An antibody Fv against the PB1 domain of auxin response factor 11

The binder covers a surface of beta strands and neighbouring loops on the PB1 domain of auxin response factor 11 from Arabidopsis thaliana. Aromatic and aliphatic side chains lie there among basic and acidic ones, along with backbone groups available for hydrogen bonding.

Target sequence: RSRIKVQMQGTAVGRAVDLTLLRSYDELIKELEKMFEIEGELSPKDKWAIVFTDDEGDRMLVGDDPWNEFCKMAKKLFIYPSDE

Starting heavy-chain and light-chain sequences: VH: EVQLVESGGGLVQPGGSLRLSCAASGFTFRVALMNWVRQAPGKGLEWVGEIDILPHLVTTHYAESVKGRFTISRDDSKNSLYLQMNSLKTEDTAVYYCARQLHDIFGGEFLPIGFSPWGQGTTVTVSS VL: DIVMTQTPLSLSVTPGQPASISCKSSQSLVNSYGFTFLNWVLQKPGQSPQRLIYEASNRSSGVPDRFSGSGSGTDFTLKISRVEAEDVGVYYCMQTRQNPTFGQGTKLEIK

The predicted pose of the binder on its target:
Amino acid sequence: RSRIKVQMQGTAVGRAVDLTLLRSYDELIKELEKMFEIEGELSPKDKWAIVFTDDEGDRMLVGDDPWNEFCKMAKKLFIYPSDE
Amino acid sequence: EVQLVESGGGLVQPGGSLRLSCAASGFTFRVALMNWVRQAPGKGLEWVGEIDILPHLVTTHYAESVKGRFTISRDDSKNSLYLQMNSLKTEDTAVYYCARQLHDIFGGEFLPIGFSPWGQGTTVTVSS
Amino acid sequence: DIVMTQTPLSLSVTPGQPASISCKSSQSLVNSYGFTFLNWVLQKPGQSPQRLIYEASNRSSGVPDRFSGSGSGTDFTLKISRVEAEDVGVYYCMQTRQNPTFGQGTKLEIK
Repeated sequence: RSRIKVQMQGTAVGRAVDLTLLRSYDELIKELEKMFEIEGELSPKDKWAIVFTDDEGDRMLVGDDPWNEFCKMAKKLFIYPSDE
Repeated sequence: EVQLVESGGGLVQPGGSLRLSCAASGFTFRVALMNWVRQAPGKGLEWVGEIDILPHLVTTHYAESVKGRFTISRDDSKNSLYLQMNSLKTEDTAVYYCARQLHDIFGGEFLPIGFSPWGQGTTVTVSS
Repeated sequence: DIVMTQTPLSLSVTPGQPASISCKSSQSLVNSYGFTFLNWVLQKPGQSPQRLIYEASNRSSGVPDRFSGSGSGTDFTLKISRVEAEDVGVYYCMQTRQNPTFGQGTKLEIK
């Protein structure tokens, strides 16, 4: 079961996402935007970026891997402000 | 699979310069915080410096013993980390390792959880 | 800089017996969230260093459960419940709360 923790920079309160309920990166983006009340700001406005860590603590980019491989690797997600 | 390979070590006279390289593979280099650590013969480990790219801009930090003489840089298109060493002293003689900082996400920030992997090291000898 | 002090600096252990290494820091390594910036690193003879323990007590992948870390604040301990020949090497504590610093190292040998 792929429930992973998600945190946004500057907030100590984490959220959780069940990846088994999602089928794509597009669905993940929409869920995160709703969850953190930042609709449109992850995509297409790119005001925030998403990085994840695997079990080893390796930082990786969301979207670089096939969705199914991402679901196997992702341990925690972190949402932070993009540079302009 | 995940690998770091240092190169560029050698023999150099005091006051000279040397540039070390660290080739990375098997992980997402362009978001990785990278470090240089050195070990003088028969001695313990000494952190040299770091280079990070998150959250905003490339930032570097250095140990006081090398500040002003050493410069860390990276080329993300080549998955490569560099250490430019100038004004070398005999006390800079060491094996130099590159290492990747791992992170946890906790309390709304990245928190460091140690270095993995470490490269195999490259030897720098500063001797007249 | 945070000074890291290890004791003992050298340890000779009969196989199958326990070993314990102490590490003390000059400043607290625990932040307000309770996160602990203490790691243990092992360098086996002729090899590069490798991460052994992170966050004071978490074993890295592939590290046997005979290794355990404990401690909080400024006092930390690494224990090996039953030393094996493959455990020989130099053990370092390392802090990452500030610019990283290492203890002096503890050389573990088999008697």

Numbering runs sequentially along each chain. In the starting design, CDR-H1 meets target R59, L61 and D64, while CDR-H2 reaches target R59, Y80 and D83. CDR-H3 stretches from target E56 to R59, across K76 and F78, to Q7 and the loop beyond it.

All structures here are computed, and every binding outcome is a prediction from scoring a modelled interface. Each round mutates the running best, initially the starting design, and is compared with it.

Q: What is the effect of heavy-chain E109R in CDR-H3 together with light-chain S61V in CDR-L2?

A: Predicted binding is far weaker, and neither mutation is kept. Heavy-chain E109 only grazes target F78, as light-chain S61 does target E56, and the variant cannot be placed reliably on the target. Reversing a charge might disturb CDR-H3, but these faint contacts do not explain the loss or show which mutation causes it.

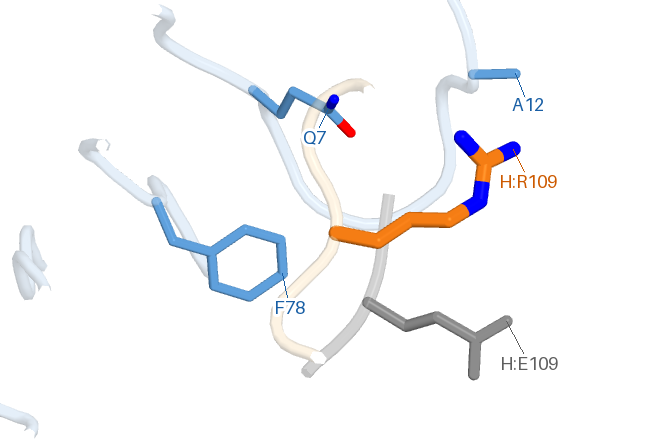
Heavy-chain E109R near target Q7, A12 and F78, with the variant laid onto the earlier pose, the old side chain gray, the new one orange and target residues blue. Dashes in these pictures mark polar contacts in a single prediction; some don't hold up in repeat predictions, and the text doesn't count them.

Q: How does heavy-chain I105M, in CDR-H3, fare?

A: It is predicted to bind worse, so isoleucine stays. Heavy-chain I105 nestles against target Q7, T53, K76, L77 and F78, and its backbone hydrogen-bonds to K76. With methionine, no dependable pose emerges. Both side chains are hydrophobic, which suggests that this site also calls for the compact, branched shape of isoleucine.

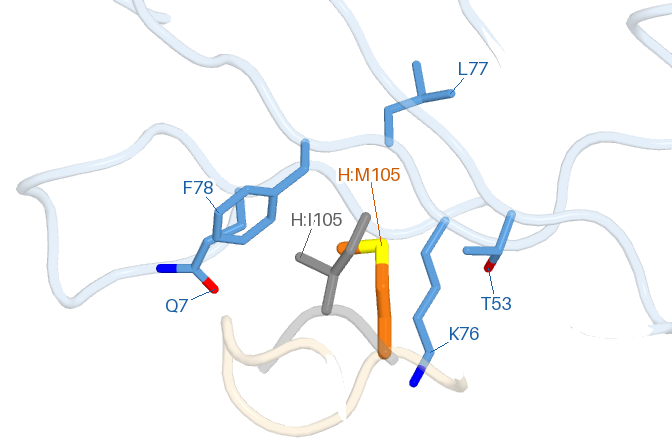
Heavy-chain I105M among target Q7, T53, K76, L77 and F78.

Q: What happens with heavy-chain G108S, further along that loop?

A: The predicted effect is negative, and glycine is retained. The backbone of heavy-chain G108 hydrogen-bonds to target Q7 and to the backbone of target G10 and T11. The serine variant's placement is uncertain. Glycine permits close approaches and turns that other residues resist, and the loop may rely on that freedom.

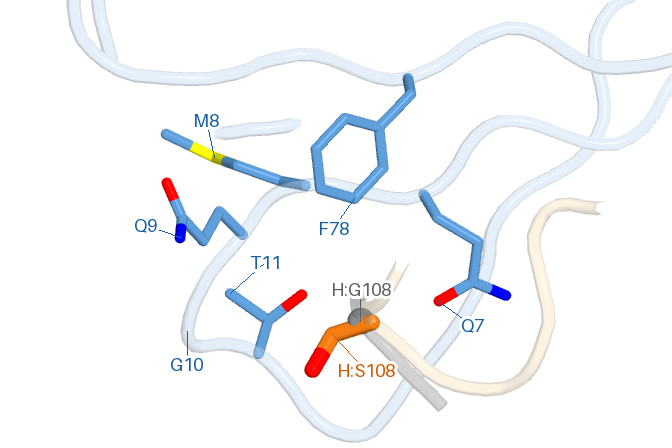
Heavy-chain G108S beside target Q7 to T11 and F78.

Q: In CDR-H1, what does heavy-chain A32Y do?

A: It is predicted to impair binding greatly and is dropped. The alanine just brushes target R59, and the tyrosine variant has no reliable bound arrangement. A large ring may not fit here without displacing neighbours such as heavy-chain V31, which lies against target R59 and L61.

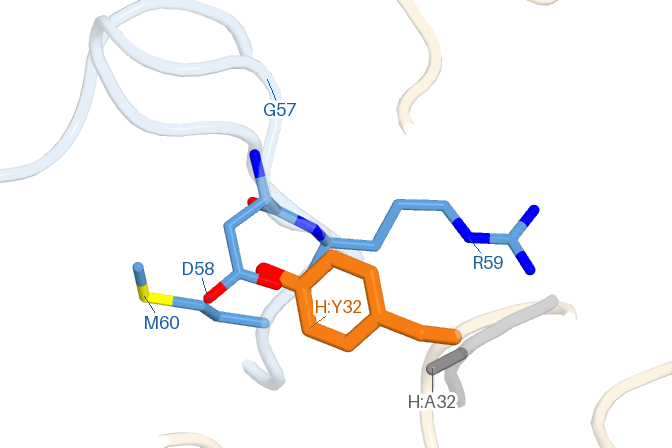
Heavy-chain A32Y near target G57, D58, R59 and M60, with the variant laid onto the earlier pose.

Q: How does heavy-chain L54Q, in CDR-H2, compare with the running best?

A: It is far inferior by the score, so the starting design stands. The leucine rests against target R59 and Y80, whereas the glutamine variant yields no trustworthy pose. An arginine's hydrocarbon stem and a tyrosine ring both offer nonpolar surface, which probably suits leucine better than a polar amide.

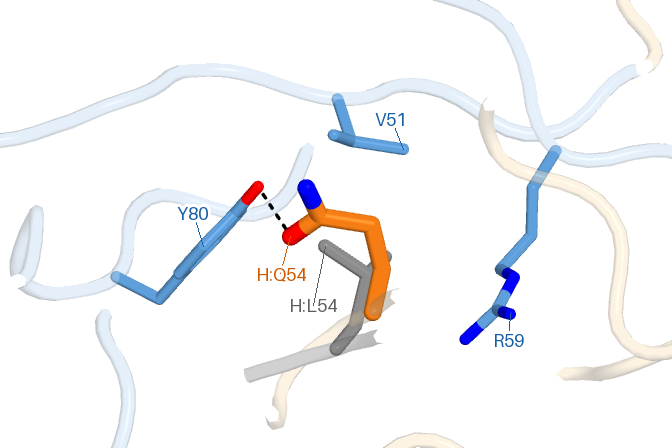
Heavy-chain L54Q with target V51, R59 and Y80.

Q: What follows from heavy-chain L57R, also in CDR-H2?

A: Predicted binding is stronger, and L57R joins the running best. Both leucine and arginine only skim target D83, but nearby heavy-chain L54 gains packing against target V51. A positive charge may be more comfortable than a greasy side chain near the acidic D83, although no salt bridge appears.

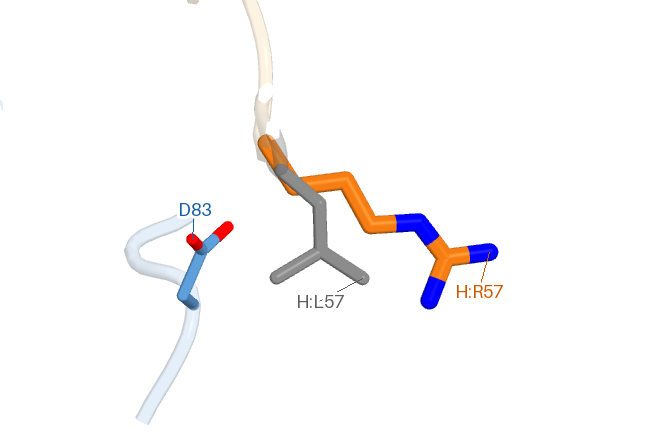
Heavy-chain L57R near target D83.

Q: What is the effect of heavy-chain L33A, in CDR-H1?

A: The variant is predicted to bind better and becomes the running best. Either side chain makes only marginal contact with target R59. Elsewhere, heavy-chain I105 picks up packing on target L77, a contact that comes and goes between models, and heavy-chain R30 loses its packing on target L61. The smaller residue may let the loops settle differently, but the contacts give no clear reason.

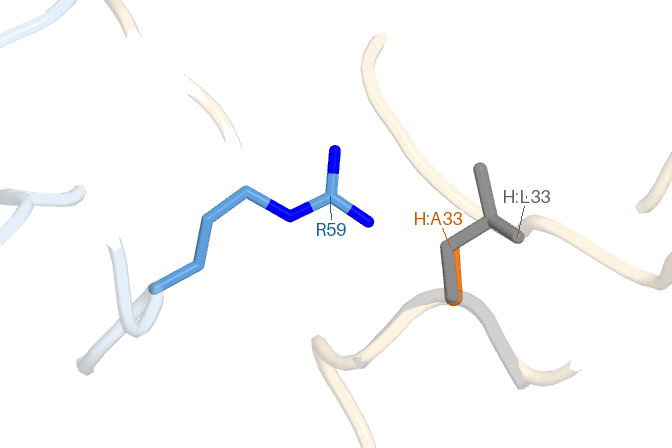
Heavy-chain L33A near target R59.

Q: How do heavy-chain H56G in CDR-H2 and heavy-chain I113L in CDR-H3 fare together?

A: Their predicted effect is positive, and both are carried forward. In the running best, heavy-chain H56 merely brushes target Q9, while its replacement lies lightly against target Y80, P81 and D83. Heavy-chain position 113 stays at the fringe of target E56 and G57. Heavy-chain R30 regains its packing on target L61. Against that, heavy-chain R100 and I105 lose packing on target D58 and L77 respectively, and heavy-chain G108 loses its backbone bond to target G10. These shifts do not explain the gain, and this round cannot assign it to either mutation.

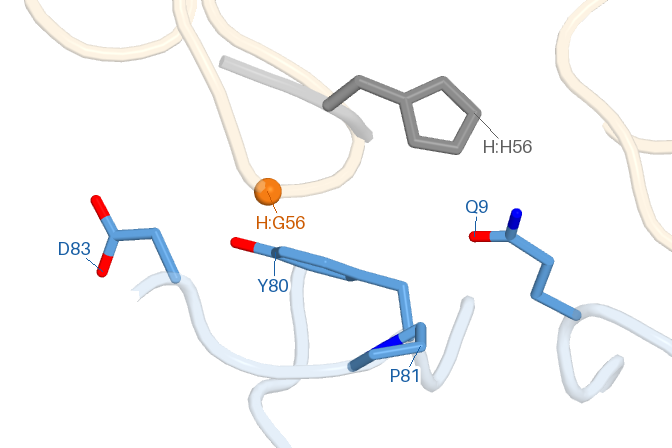
Heavy-chain H56G with target Q9, Y80, P81 and D83.

Q: What happens when heavy-chain D104T and F110Y are combined in CDR-H3?

A: The pair is predicted to bind far worse and is discarded. Heavy-chain D104 forms a salt bridge with target K76, and heavy-chain F110 presses against target V51, R59 and F78. The variant has no dependable pose. Threonine removes the charge, and tyrosine adds a hydroxyl to a packed ring, so either or both could be responsible.

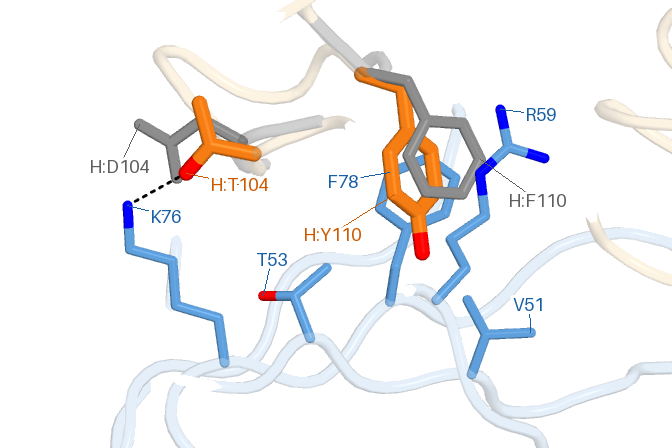
Heavy-chain D104T and F110Y with target V51, T53, R59, K76 and F78.

Q: What does heavy-chain A33L do, restoring the starting residue in CDR-H1?

A: It is inferior by the score, so alanine remains. Contact with target R59 is minimal either way and offers no explanation. The result does agree with the earlier L33A round: alanine is preferred to leucine here in both backgrounds.

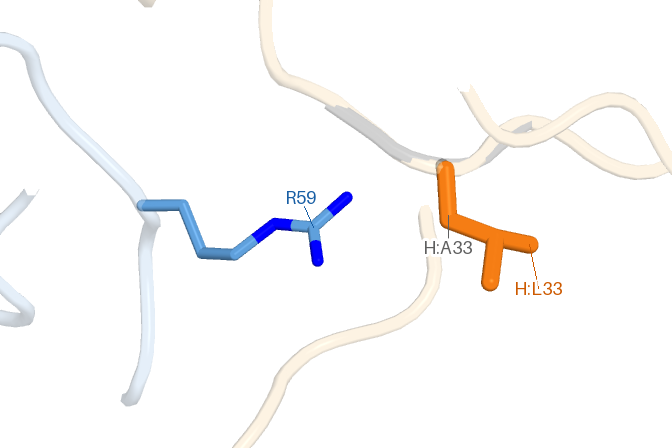
Heavy-chain A33L near target R59.

Q: How does heavy-chain P55G, in CDR-H2, fare?

A: Predicted binding is weaker, and proline is kept. Its ring sits against target Q9 and Y80, whereas glycine makes a backbone hydrogen bond with the backbone of target D83. Heavy-chain L54 also loses its packing on target V51 and R59, as does heavy-chain H103 on R59. The rigid proline probably holds its neighbour in place, and the new bond seems not to repay the lost packing.

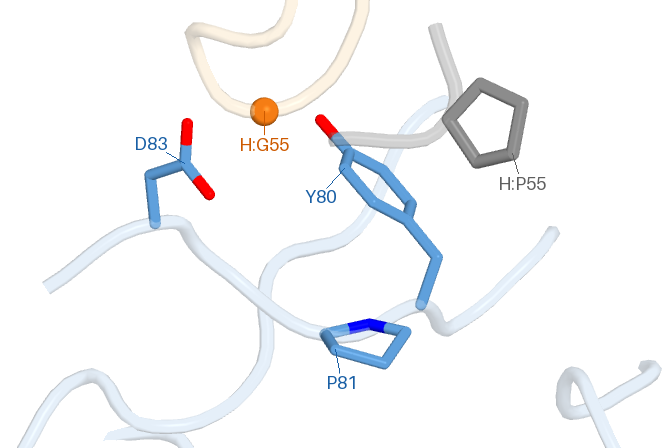
Heavy-chain P55G near target Y80, P81 and D83, with the old binder laid onto the new pose.

Q: What results from heavy-chain A33L in CDR-H1 with heavy-chain L113I in CDR-H3?

A: The predicted effect is strongly negative, and the running best is unchanged. Heavy-chain position 33 still only grazes target R59, and position 113 target E56 and G57. Heavy-chain G108 gains backbone bonds to target G10 and T11, while heavy-chain P55 loses packing on target Q9. Because A33L alone costs less, leucine at 113 appears to help, perhaps by shaping CDR-H3. The contacts alone do not account for so large a drop.

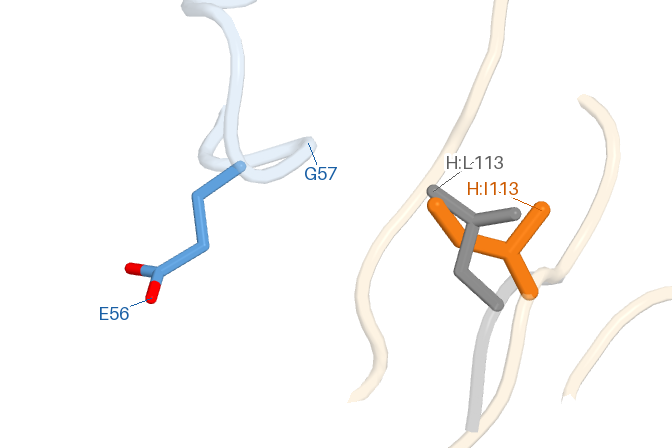
Heavy-chain L113I near target E56 and G57.

Q: What is the effect of heavy-chain I105D with F110Y, both in CDR-H3?

A: They are predicted to impair binding severely, and neither is adopted. Heavy-chain I105 lies on target Q7, T53, K76 and F78, and heavy-chain F110 on target V51, R59 and F78. The variant cannot be positioned with confidence. Burying an aspartate is plausibly costly even near target K76, but the tyrosine may contribute too.

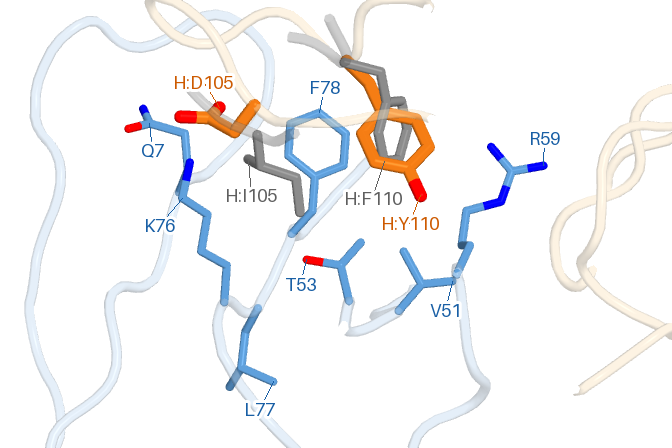
Heavy-chain I105D and F110Y with target Q7, V51, T53, R59, K76, L77 and F78.

Q: In CDR-H2, how do heavy-chain G56P and V58I compare with the running best?

A: This variant is predicted to bind worse and is set aside. The glycine lightly touches target Y80, P81 and D83, and the proline only D83. Neither residue at heavy-chain position 58 keeps up contact with the target, and heavy-chain H103 loses packing on target R59. Proline might restrict the turn, though its effect cannot be separated from that of V58I.

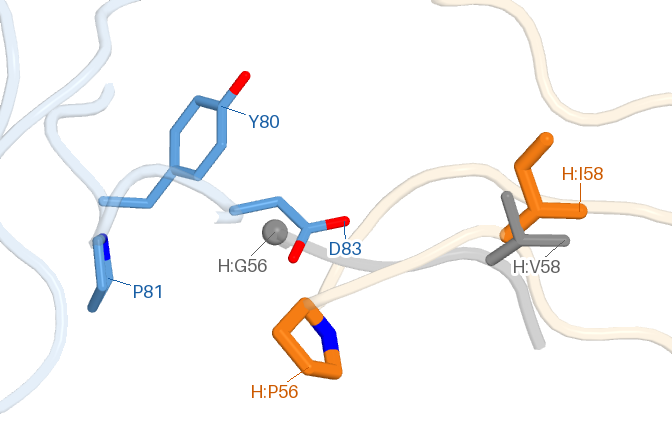
Heavy-chain G56P and V58I near target Y80, P81 and D83.

Q: What does heavy-chain I105L, a swap between isomers in CDR-H3, do?

A: Predicted binding is far weaker, so isoleucine stays. Leucine keeps the packing on target Q7, K76 and F78 and the backbone bond to K76, but misses target T53. Heavy-chain G107 loses its bond to target Q7, and heavy-chain L54 and P55 lose packing on target V51 and Y80 respectively, although heavy-chain V31 now reaches V51. Moving a methyl branch seems to shift the wider interface. As with methionine, hydrophobic character alone appears insufficient.

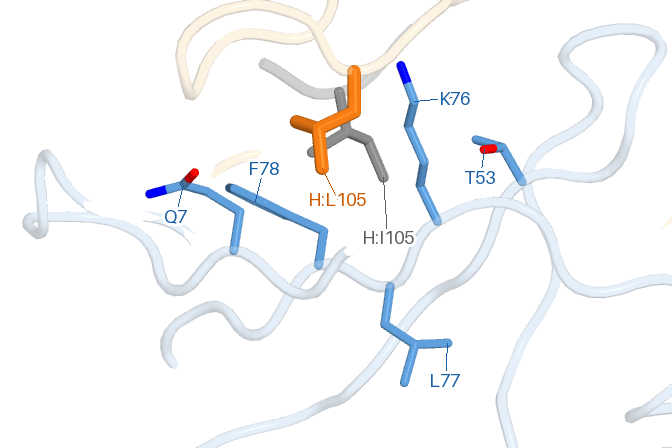
Heavy-chain I105L among target Q7, T53, K76, L77 and F78.

Q: What happens with heavy-chain T28A in CDR-H1 and heavy-chain G108D in CDR-H3?

A: The combination is far inferior by the score and is not kept. The threonine touches target M60 and L61, and the alanine only M60. At heavy-chain position 108, glycine's backbone bond to target Q7 gives way to a hydrogen bond from aspartate to the backbone of target G10. Heavy-chain G107 also lets go of target Q7, and heavy-chain H103 stops packing on target R59. A disturbed glycine turn would fit the G108S result, but T28A may share the cost.

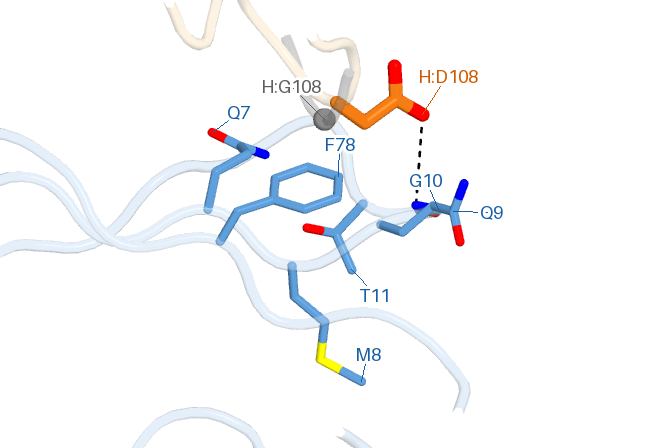
Heavy-chain G108D beside target Q7 to T11 and F78.

Q: How does heavy-chain L102T, in CDR-H3, fare?

A: The predicted effect is negative, and leucine remains. It spans target E56, G57 and D58, while threonine reaches only G57. Although this turn is acidic, its backbone and side-chain carbons provide packing surface that the longer leucine probably covers better.

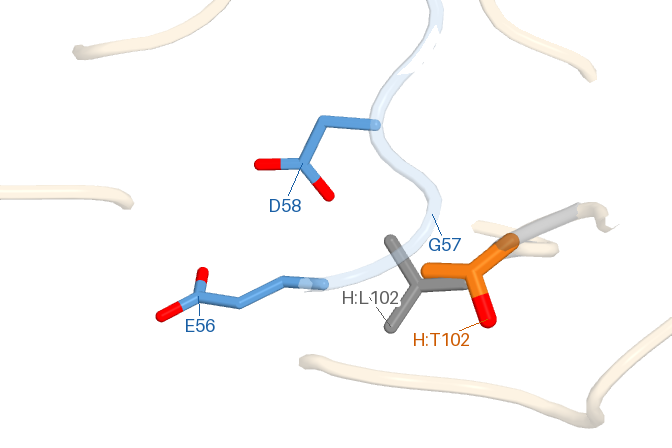
Heavy-chain L102T with target E56, G57 and D58.

Q: What is the effect of heavy-chain L54D, in CDR-H2?

A: It is predicted to impair binding, leaving the running best as it is. Leucine fits against target V51, R59 and Y80. Aspartate makes no lasting contact, despite the positive charge of target R59, and heavy-chain H103 loses its packing on that arginine. Together with L54Q, this points to a need for nonpolar packing here.

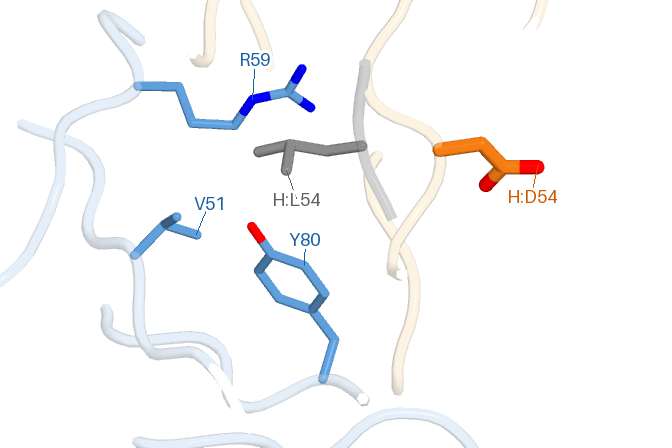
Heavy-chain L54D with target V51, R59 and Y80.

The overall best design carries heavy-chain L33A, H56G, L57R and I113L, with the light-chain sequence unchanged. It is predicted to bind far better than the starting design, and its interface is modelled with confidence.

Final sequences: VH: EVQLVESGGGLVQPGGSLRLSCAASGFTFRVAAMNWVRQAPGKGLEWVGEIDILPGRVTTHYAESVKGRFTISRDDSKNSLYLQMNSLKTEDTAVYYCARQLHDIFGGEFLPLGFSPWGQGTTVTVSS VL: DIVMTQTPLSLSVTPGQPASISCKSSQSLVNSYGFTFLNWVLQKPGQSPQRLIYEASNRSSGVPDRFSGSGSGTDFTLKISRVEAEDVGVYYCMQTRQNPTFGQGTKLEIK

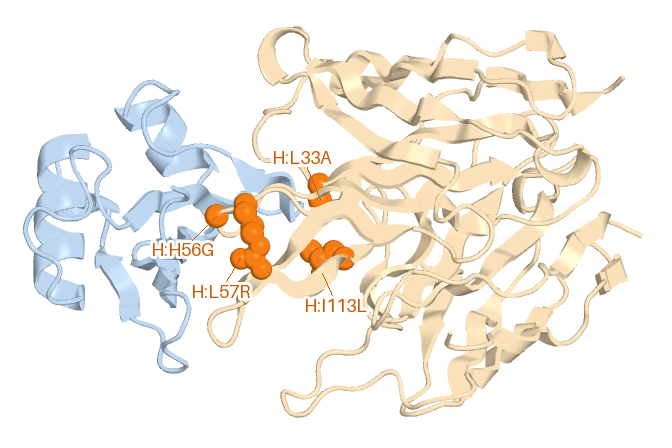
The whole final complex, with the target pale blue, the binder pale orange and side chains that differ from the start as orange spheres.

The predictions favor an interface carried by the heavy-chain loops, with closely fitted nonpolar side chains. These are heavy-chain I105 on target Q7, T53, K76 and F78, heavy-chain L54 on target V51, R59 and Y80, the rigid heavy-chain P55 on target Q9 and Y80, and heavy-chain L102 across target E56 to D58. Heavy-chain F110 covers target V51, R59 and F78, though its contribution is never isolated, and heavy-chain T28 and V31 cover target M60 and L61.

Around this packing, the model pairs heavy-chain R30, D52, R100 and D104 in salt bridges with target D64, R59, D58 and K76 respectively. Backbone hydrogen bonds tie heavy-chain V31 to target R59, heavy-chain H103 to target G57, and heavy-chain G107 and G108 to target Q7. At the margins, the predictions favor heavy-chain A33 and R57, and G56 together with L113.

They argue against polar residues at heavy-chain positions 54 and 102, bulk at 32 and 33, glycine at 55, a side chain at 108, and even close substitutes for isoleucine at 105. In these models, preserving the fitted packing and the loop shapes behind it counts for more than adding a hydrogen bond.